Q: The target is a ferric uptake regulator of the Fur family, from Desulfocurvibacter africanus, and the binder is a 75-residue minibinder.

Target sequence: MHMTEERDLFGRACREAGLKQTPQRMEVFREILAARDHPTVEALHGRIRERMPSLSLDTVYRTLAAFERCGLVCRVRCASGEARYDQALRPHQHMACTVCGVVTDFSWPEYEAMDLPRCVSEWGQPSVVHLVVEGICQACAAGREEEAKENACVSAD

Starting binder sequence: QKLVEVEVYVRGIPIPISAEIDDDDNDEDVLFLIRLRLRRILREKRAEFGGSRRINRSFIRAVIRQFLEEYRASQ

Structure prediction before any mutation:
């Protein structure tokens, strides 16, 4: 994917979403598309300012908020503390390790096709639905087993 | 770019969909653009879709599916 294709998609996405296209917004969108690590606002800002030194952190924050409202990005719901963001071009889900904090993408087409329970439609108009998977990743589980073995081998004295 | 226009009727609700689509677009990009348009329509016509009418994933999916069928037929 090269720069021309990314710019074309962003301009069209702005028109469909009713967003004004600006160079600052284009750079935020470009950077979120390239990211694979579910960055925070500060991380995105740091990466973008190398190319656009005058870009403020607040501008990035407001841009991501506008993008989230329109569906250009999604907020990672299973991350701790700080808000983290991902692209919304390709529907996907997140799972987070509660030990190391690593967030991993996965795709669940059957879930994407599933209708929500009737109680939701009786409640109102859902605008967004998130699947949250949290637990202990295999790497951390293996580390916990190794720690348990080490602790079990330690003499009580 | 090609302007694609479709009017979709789902549960009696007419949803006019239009988008500029390039010949080079893959299905995922088309789906993304249509989702953005639908979210905008729902946001702007909230009163019309609130109250006694329910918008759910099945409704959105049906609209997108019909749009893609019309788009593919126009190829």
């Amino acid at each position: 994917m090269h720069m021309t294709e990314e710019r074309d998609l962003f301009g069209r996405a702005c028109r469909e979403a009713g967003l004004k296209q600006t160079p600052q917004r284009m750079e935020v969108f470009r950077e979120i598309l390239a990211a694979r690590d579910h960055p925070t606002v500060e991380a995105l800002h740091g990466r973008i300012r190398e190319r656009m030194p005058s870009l403020s952190l607040d501008t990035v924050y407001r841009t991501l908020a506008a993008f989230e409202r329109c569906g250009l990005v999604c907020r990672v719901r299973c991350a701790s503390g700080e808000a983290r963001y991902d692209q919304a071009l390709r529907p996907h889900q997140h799972m987070a390790c509660t030990v190391c904090g690593v967030v991993t993408d996965f795709s669940w087409p059957e879930y994407e096709a599933m209708d929500l329970p009737r109680c939701v439609s009786e409640w109102g108009q859902p605008s967004v639905v998130h699947l949250v998977v949290e637990g202990i990743c295999q790497a951390c589980a293996a580390g916990r087993e190794e720690e348990a073995k080490e602790n079990a081998c330690v003499s009580a004295d | 770019q090609k302007l694609v226009e479709v009017e979709v009727y789902v549960r009696g609700i007419p949803i006019p969909i239009s988008a500029e689509i390039d010949d080079d677009d893959n299905d995922e990009d088309v789906l993304f653009l249509i989702r953005l348009r639908l979210r905008r329509i729902l946001r702007e016509k909230r009163a019309e879709f609130g109250g006694s009418r329910r918008i759910n994933r099945s409704f959105i999916r049906a609209v997108i599916r019909q749009f893609l069928e019309e788009y593919r037929a126009s190829q």

Where do they meet?

A: The binder's first helix lays F32, L33 and L36 on a largely nonpolar target patch that includes L9, A13, A17, F29, L72 and L89. Around it, binder E20, D25, E28 and D29 form salt bridges with target R12, R15 and R90, while binder R35 and R40 hydrogen-bond to the target backbone. The second helix reaches target Y111 to D115. All structures and binding changes here are computed, and none has been checked by measurement.

Q: What does D24K do?

A: The variant is predicted to bind better and becomes the parent sequence. This binder loop position has no steady target contact with either side chain, so the contacts do not explain the gain. Reversing a charge in a very acidic loop might ease repulsion within the binder.

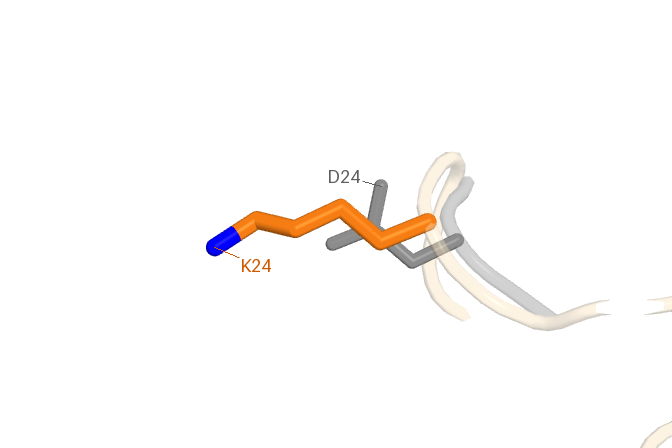
Close-up of D24K, with no target residue near enough to draw; in the close-ups, the old side chain is gray, the new one orange and the target blue. These views use one predicted model apiece and draw its polar contacts as dashes; the text goes by what most predictions agree on, which may be fewer bonds.

Q: And R40Y, in the first helix?

A: Predicted affinity is lower, so R40 stays. Both side chains rest against target A17 and G18, but only arginine hydrogen-bonds to the backbone of target R15. Its long, flexible hydrogen-bond donor seems to supply something the aromatic ring cannot.

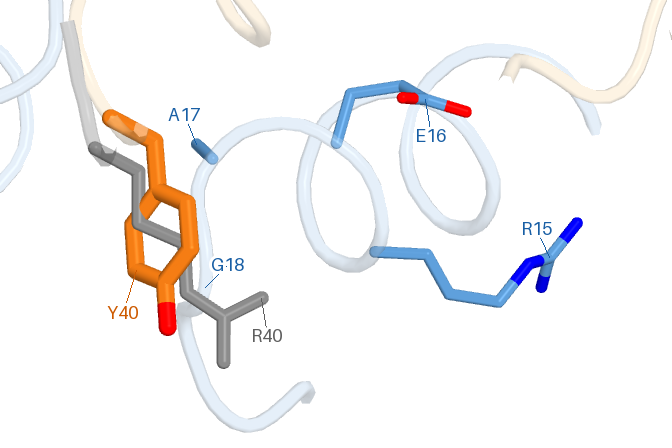
R40Y beside target R15, E16, A17 and G18.

Q: What happens with L36I?

A: Predicted binding is about the same, and the parent sequence is kept. Leucine sits against target A13, G71 and L72; isoleucine keeps those neighbours and adds E16 and A17. The patch apparently accepts either shape of aliphatic side chain.

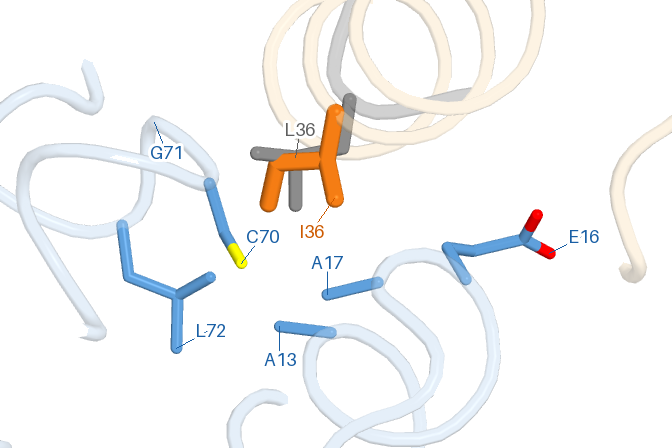
L36I among target A13, E16, A17, C70, G71 and L72.

Q: How do D25H, F32Y and R35G fare together?

A: The modelled interaction gets much weaker, and the variant is dropped. It has no reliable docked position, so only the old contacts offer clues. Binder D25 pairs with target R12, F32 nestles among target A13, F29, L72, A88 and L89, and R35 bonds to the backbone of target A88 and L89. Losing the acid, adding a hydroxyl to a nonpolar pocket, or putting flexible glycine in a helix could each hurt, and their shares cannot be separated.

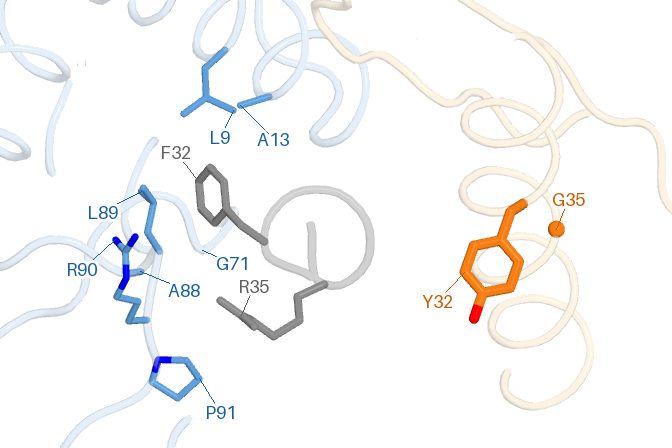
F32Y and R35G laid onto the earlier design's pose, near target L9, A13, G71, A88, L89, R90 and P91.

Q: What about E28D, L36N and R46Q?

A: This variant is predicted to bind far worse and is set aside. Its placement on the target is also uncertain. In the parent sequence, E28 forms a salt bridge with target R90, L36 covers target A13, G71 and L72, and R46 only grazes target Q125. Polar asparagine on the nonpolar patch is a plausible cause, as is the shorter reach of aspartate, but neither is tested alone.

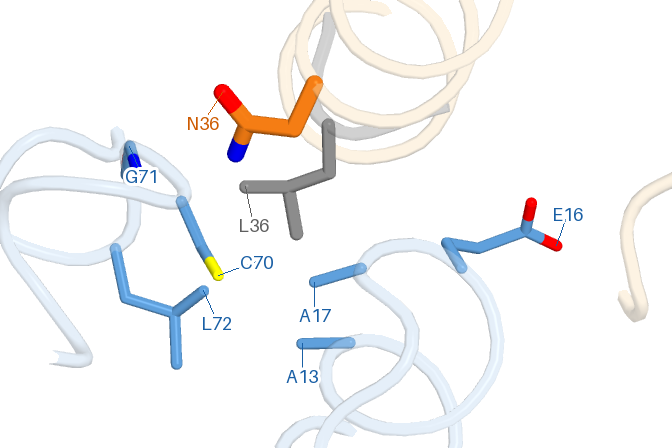
L36N laid onto the earlier design's pose, near target A13, E16, A17, C70, G71 and L72.

Q: What comes of S52P?

A: Predicted affinity hardly moves, so the parent sequence stands. Serine in this binder loop lies against target Q125, whereas proline just brushes target S121, G124 and Q125. The loop seems to tolerate the rigid ring.

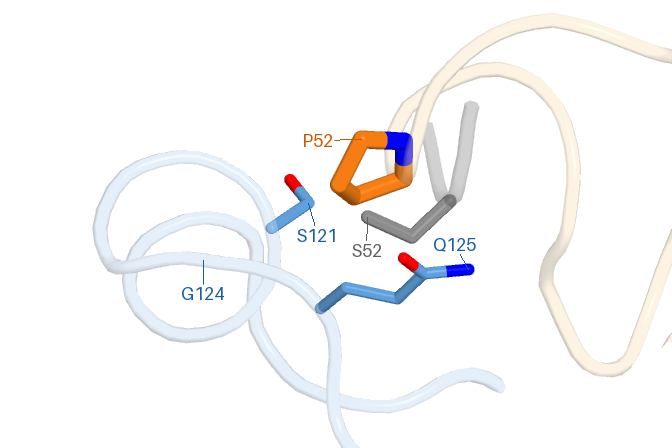
S52P near target S121, G124 and Q125.

Q: And E20L with R46E?

A: The modelled interaction is about as strong as before, and neither is kept. Leucine gives up the salt bridge to target R15 but retains the hydrogen bond to target R12, which uses the binder's backbone. E46 loses a faint contact with target Q125. The salt bridge looks dispensable, although new bonds from binder R57 and R61 to the backbone of target E112 may compensate.

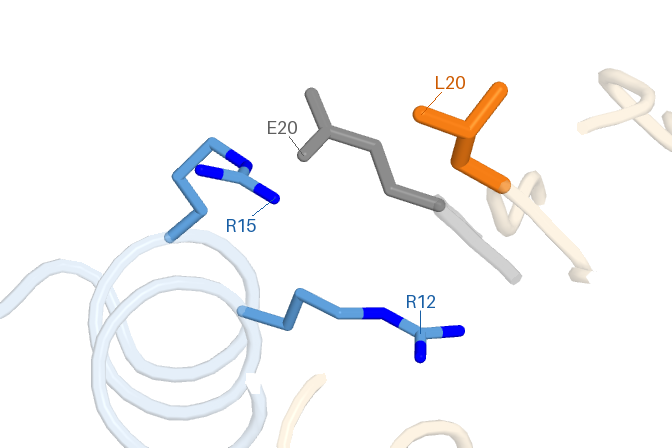
E20L beside target R12 and R15.

Q: What is the result of L33I and R57N?

A: Predicted binding is weaker, and the pair is discarded. I33 touches the same target residues as leucine: L9, R12, A13 and E16. In the second helix, binder R57 bonds to the backbone of target Y111 and M114, while the shorter asparagine only skims target E112 and A113. That points to R57N, though a cost from isoleucine cannot be excluded.

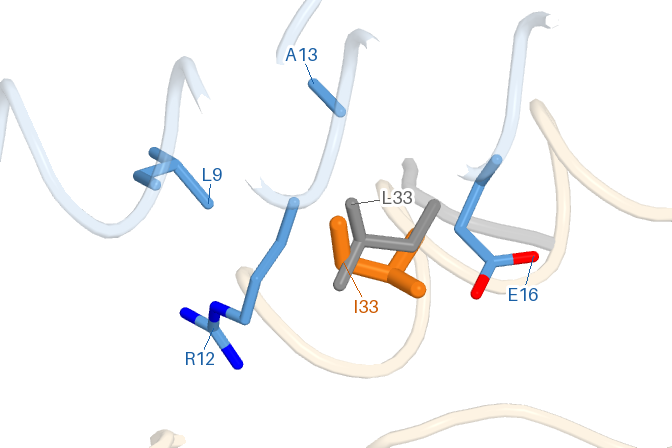
L33I against target L9, R12, A13 and E16.

Q: How about D22N, R43H and R53K?

A: There is no clear change in predicted affinity, and the parent sequence remains. All lie at the fringe. Binder residue 22 stays loosely near target R12, and residue 53 near target S121, while H43 loses arginine's glancing contacts with target A17, R69 and C70. There seems to be little here to lose.

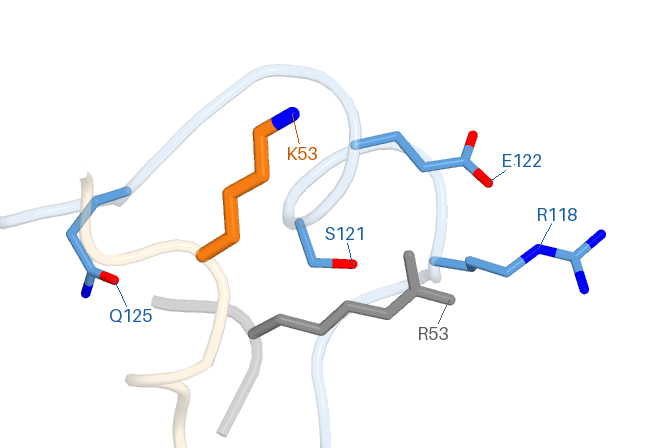
R53K near target R118, S121, E122 and Q125.

Q: What do R46N and S58Y do?

A: The variant is predicted to bind about equally well and is not adopted. N46 no longer reaches target Q125. Binder S58 hydrogen-bonds to target D115, whereas tyrosine leans on target L116, and binder R57 loses its bonds to the target backbone. New packing may offset the lost polar contacts.

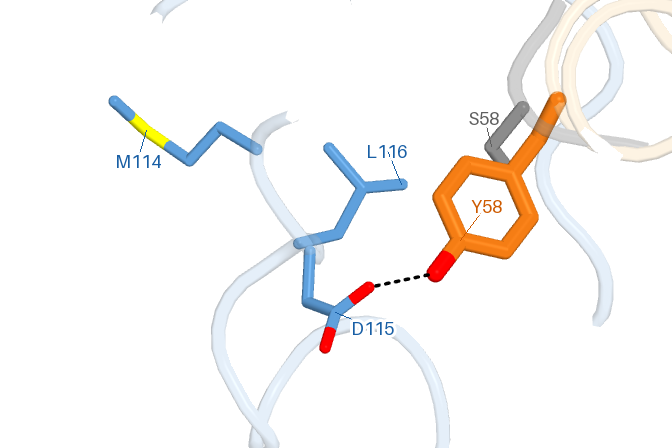
S58Y near target M114, D115 and L116, with the old binder laid onto the new pose.

Q: And A19L, L36I and R53S together?

A: The modelled interaction gets stronger, making this the new parent sequence. On the binder's second strand, leucine packs against target E16, which alanine scarcely reaches. I36 gains target E16 and A17 while leaving G71, and residue 53 trades a light touch on target S121 for one on Q125. Since L36I alone makes little predicted difference, the added bulk at 19 is a reasonable explanation, but R53S or the combination could be responsible.

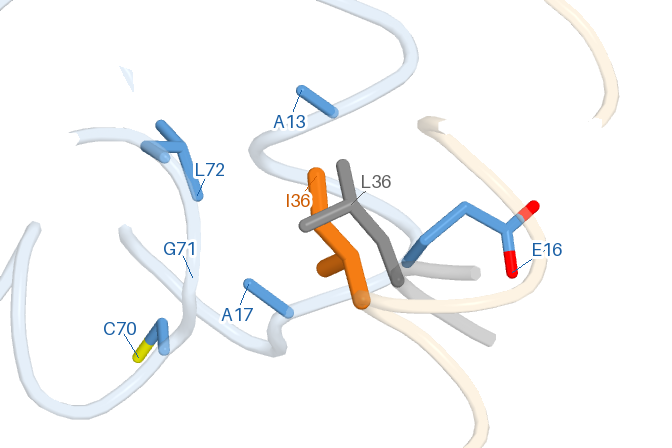
L36I with target A13, E16, A17, C70, G71 and L72.

Q: What follows from P14R with S52P?

A: Predicted affinity is higher, and both are carried forward. Binder residue 14 has no steady target contact before or after, while P52 settles against target Q125, which serine only grazes in this background. Removing a proline may regularize the second strand by restoring a backbone NH. S52P alone is neutral in the earlier prediction, but the parent sequence differs, so credit remains uncertain.

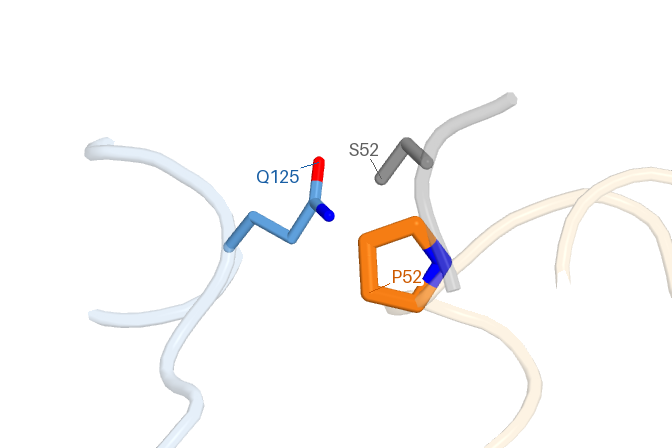
S52P beside target Q125, with the old binder laid onto the new pose.

Q: What about R43N alone?

A: Predicted binding is essentially unchanged, so R43 stays. Asparagine gives up marginal contacts with target A17, R69 and C70, and binder R46 gains a hydrogen bond to target Q125. As with histidine earlier, this position appears to matter little.

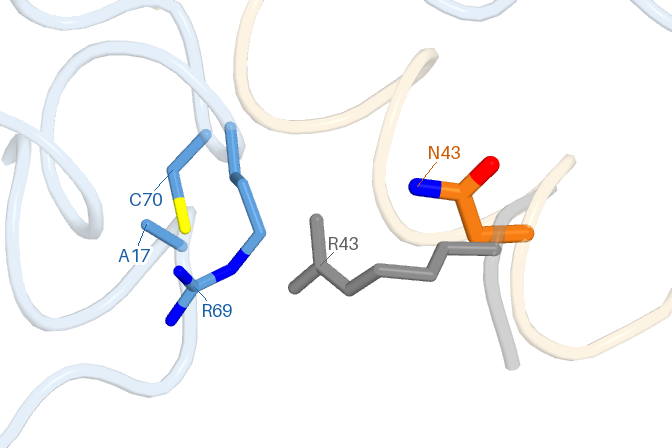
R43N near target A17, R69 and C70.

Q: And K2R?

A: The modelled interaction holds level, and the substitution is not kept. It preserves the charge at a position in the binder's first strand that has no steady target contact.

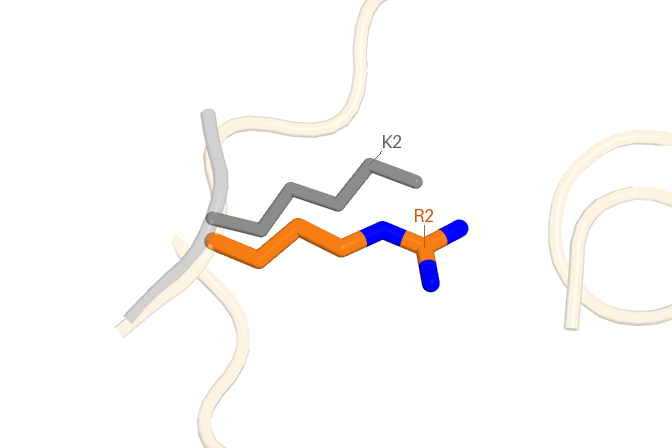
K2R, with no target residue close enough to show.

Q: What does D29T do?

A: This variant is predicted to bind better and takes over as the parent sequence. Aspartate in the first helix packs against target L9, and its starting salt bridge to target R90 is already absent. Threonine only lightly touches target L9, R12 and L89, so extra contact does not explain the gain. Removing a charge beside nonpolar residues may lower the cost of shedding water.

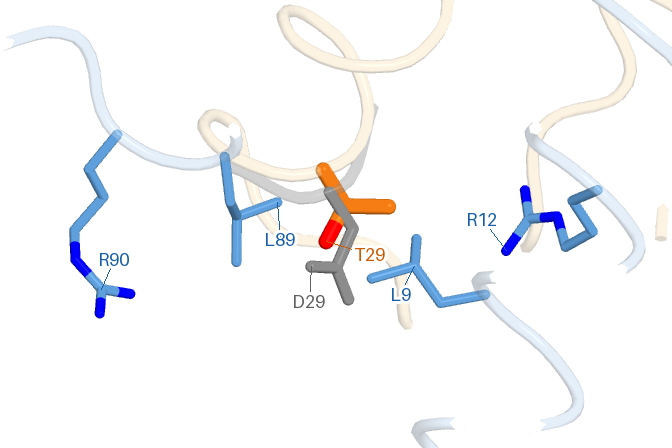
D29T near target L9, R12, L89 and R90.

Q: How does N56S fare?

A: Predicted affinity is similar, and N56 is retained. Serine in this binder loop adds a hydrogen bond to target D115, where asparagine has no steady contact. Such a bond may do little more than replace one to water.

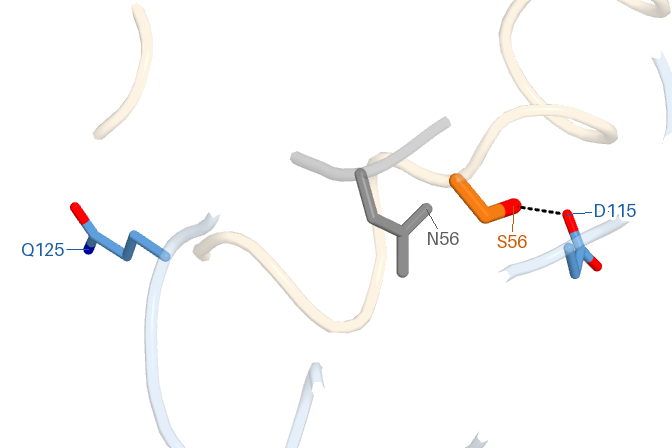
N56S near target D115 and Q125.

Q: What about K2I?

A: The variant is predicted to bind much like the parent sequence, which is kept. Neither side chain steadily touches the target, which probably explains why charged and nonpolar residues both fit.

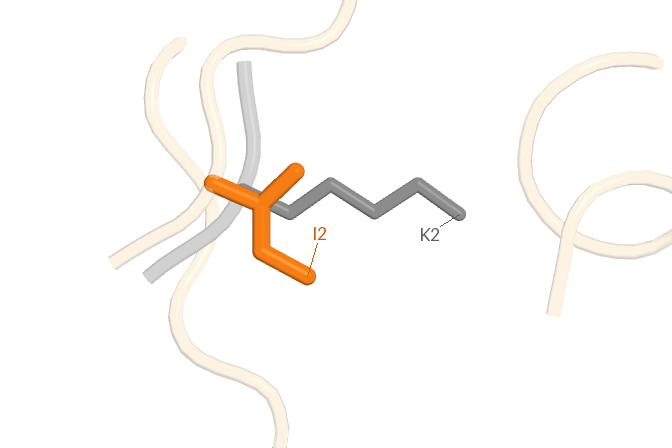
K2I, with no target residue within drawing range.

Q: And D22E?

A: Predicted binding stays about level, so D22 remains. Aspartate in this binder loop hardly reaches target R12. The longer glutamate packs against it and forms a salt bridge, but also approaches the negative charge of target D8. Attraction and repulsion may cancel.

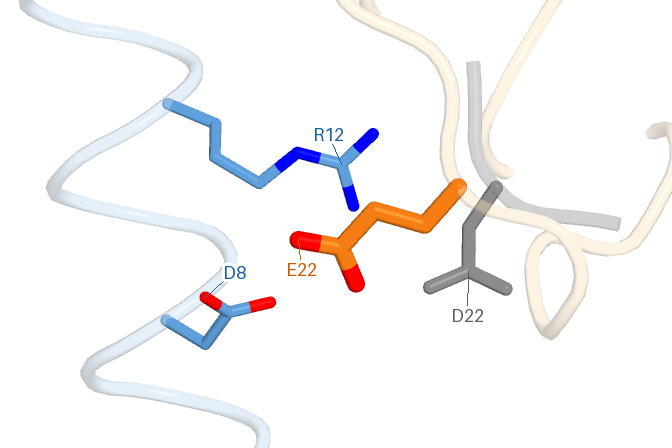
D22E beside target D8 and R12.

Q: Which design comes out best overall?

A: The one carrying P14R, A19L, D24K, D29T, L36I, S52P and R53S. It is predicted to bind far better than the start, with a confidently modelled interface.

Final binder sequence: QKLVEVEVYVRGIRIPISLEIDDKDNDETVLFLIRIRLRRILREKRAEFGGPSRINRSFIRAVIRQFLEEYRASQ

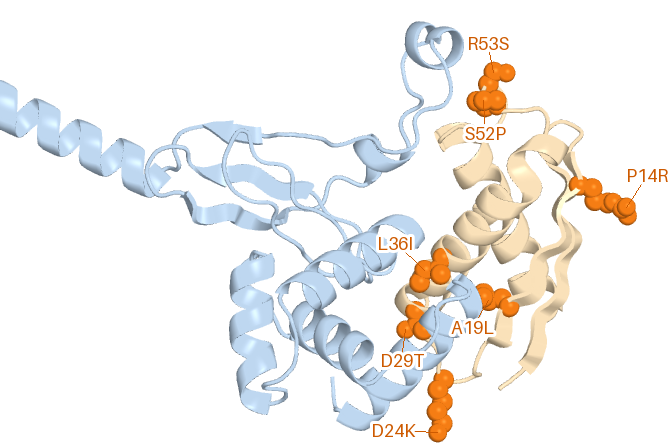
The whole final complex, with the target pale blue, the binder pale orange and side chains that differ from the start as orange spheres.

Q: So what does this target want from a binder?

A: The predictions favor a nonpolar helical face: F32 in the pocket of target L9, A13, F29, L72, A88 and L89, with L33 alongside and leucine or isoleucine at 36. Binder L19 extends the packing to target E16, and uncharged threonine is preferred to aspartate at 29.

Around that core, they favor long arginines that reach the target backbone: binder R40 to target R15, most directly supported, along with binder R35 to target A88 and L89, and binder R57 to target Y111. Acids at binder 25 and 28 pair with target R12 and R90, though their individual worth is untested. Away from the interface, K24 is favored, as is R14 when paired with P52.

The predictions argue against tyrosine at 40, and against combinations that put polar groups at 32 or 36 or shorten the arginines at 35 or 57. Extra polar contacts at the rim, as at binder 22 and 56, bring no clear predicted gain.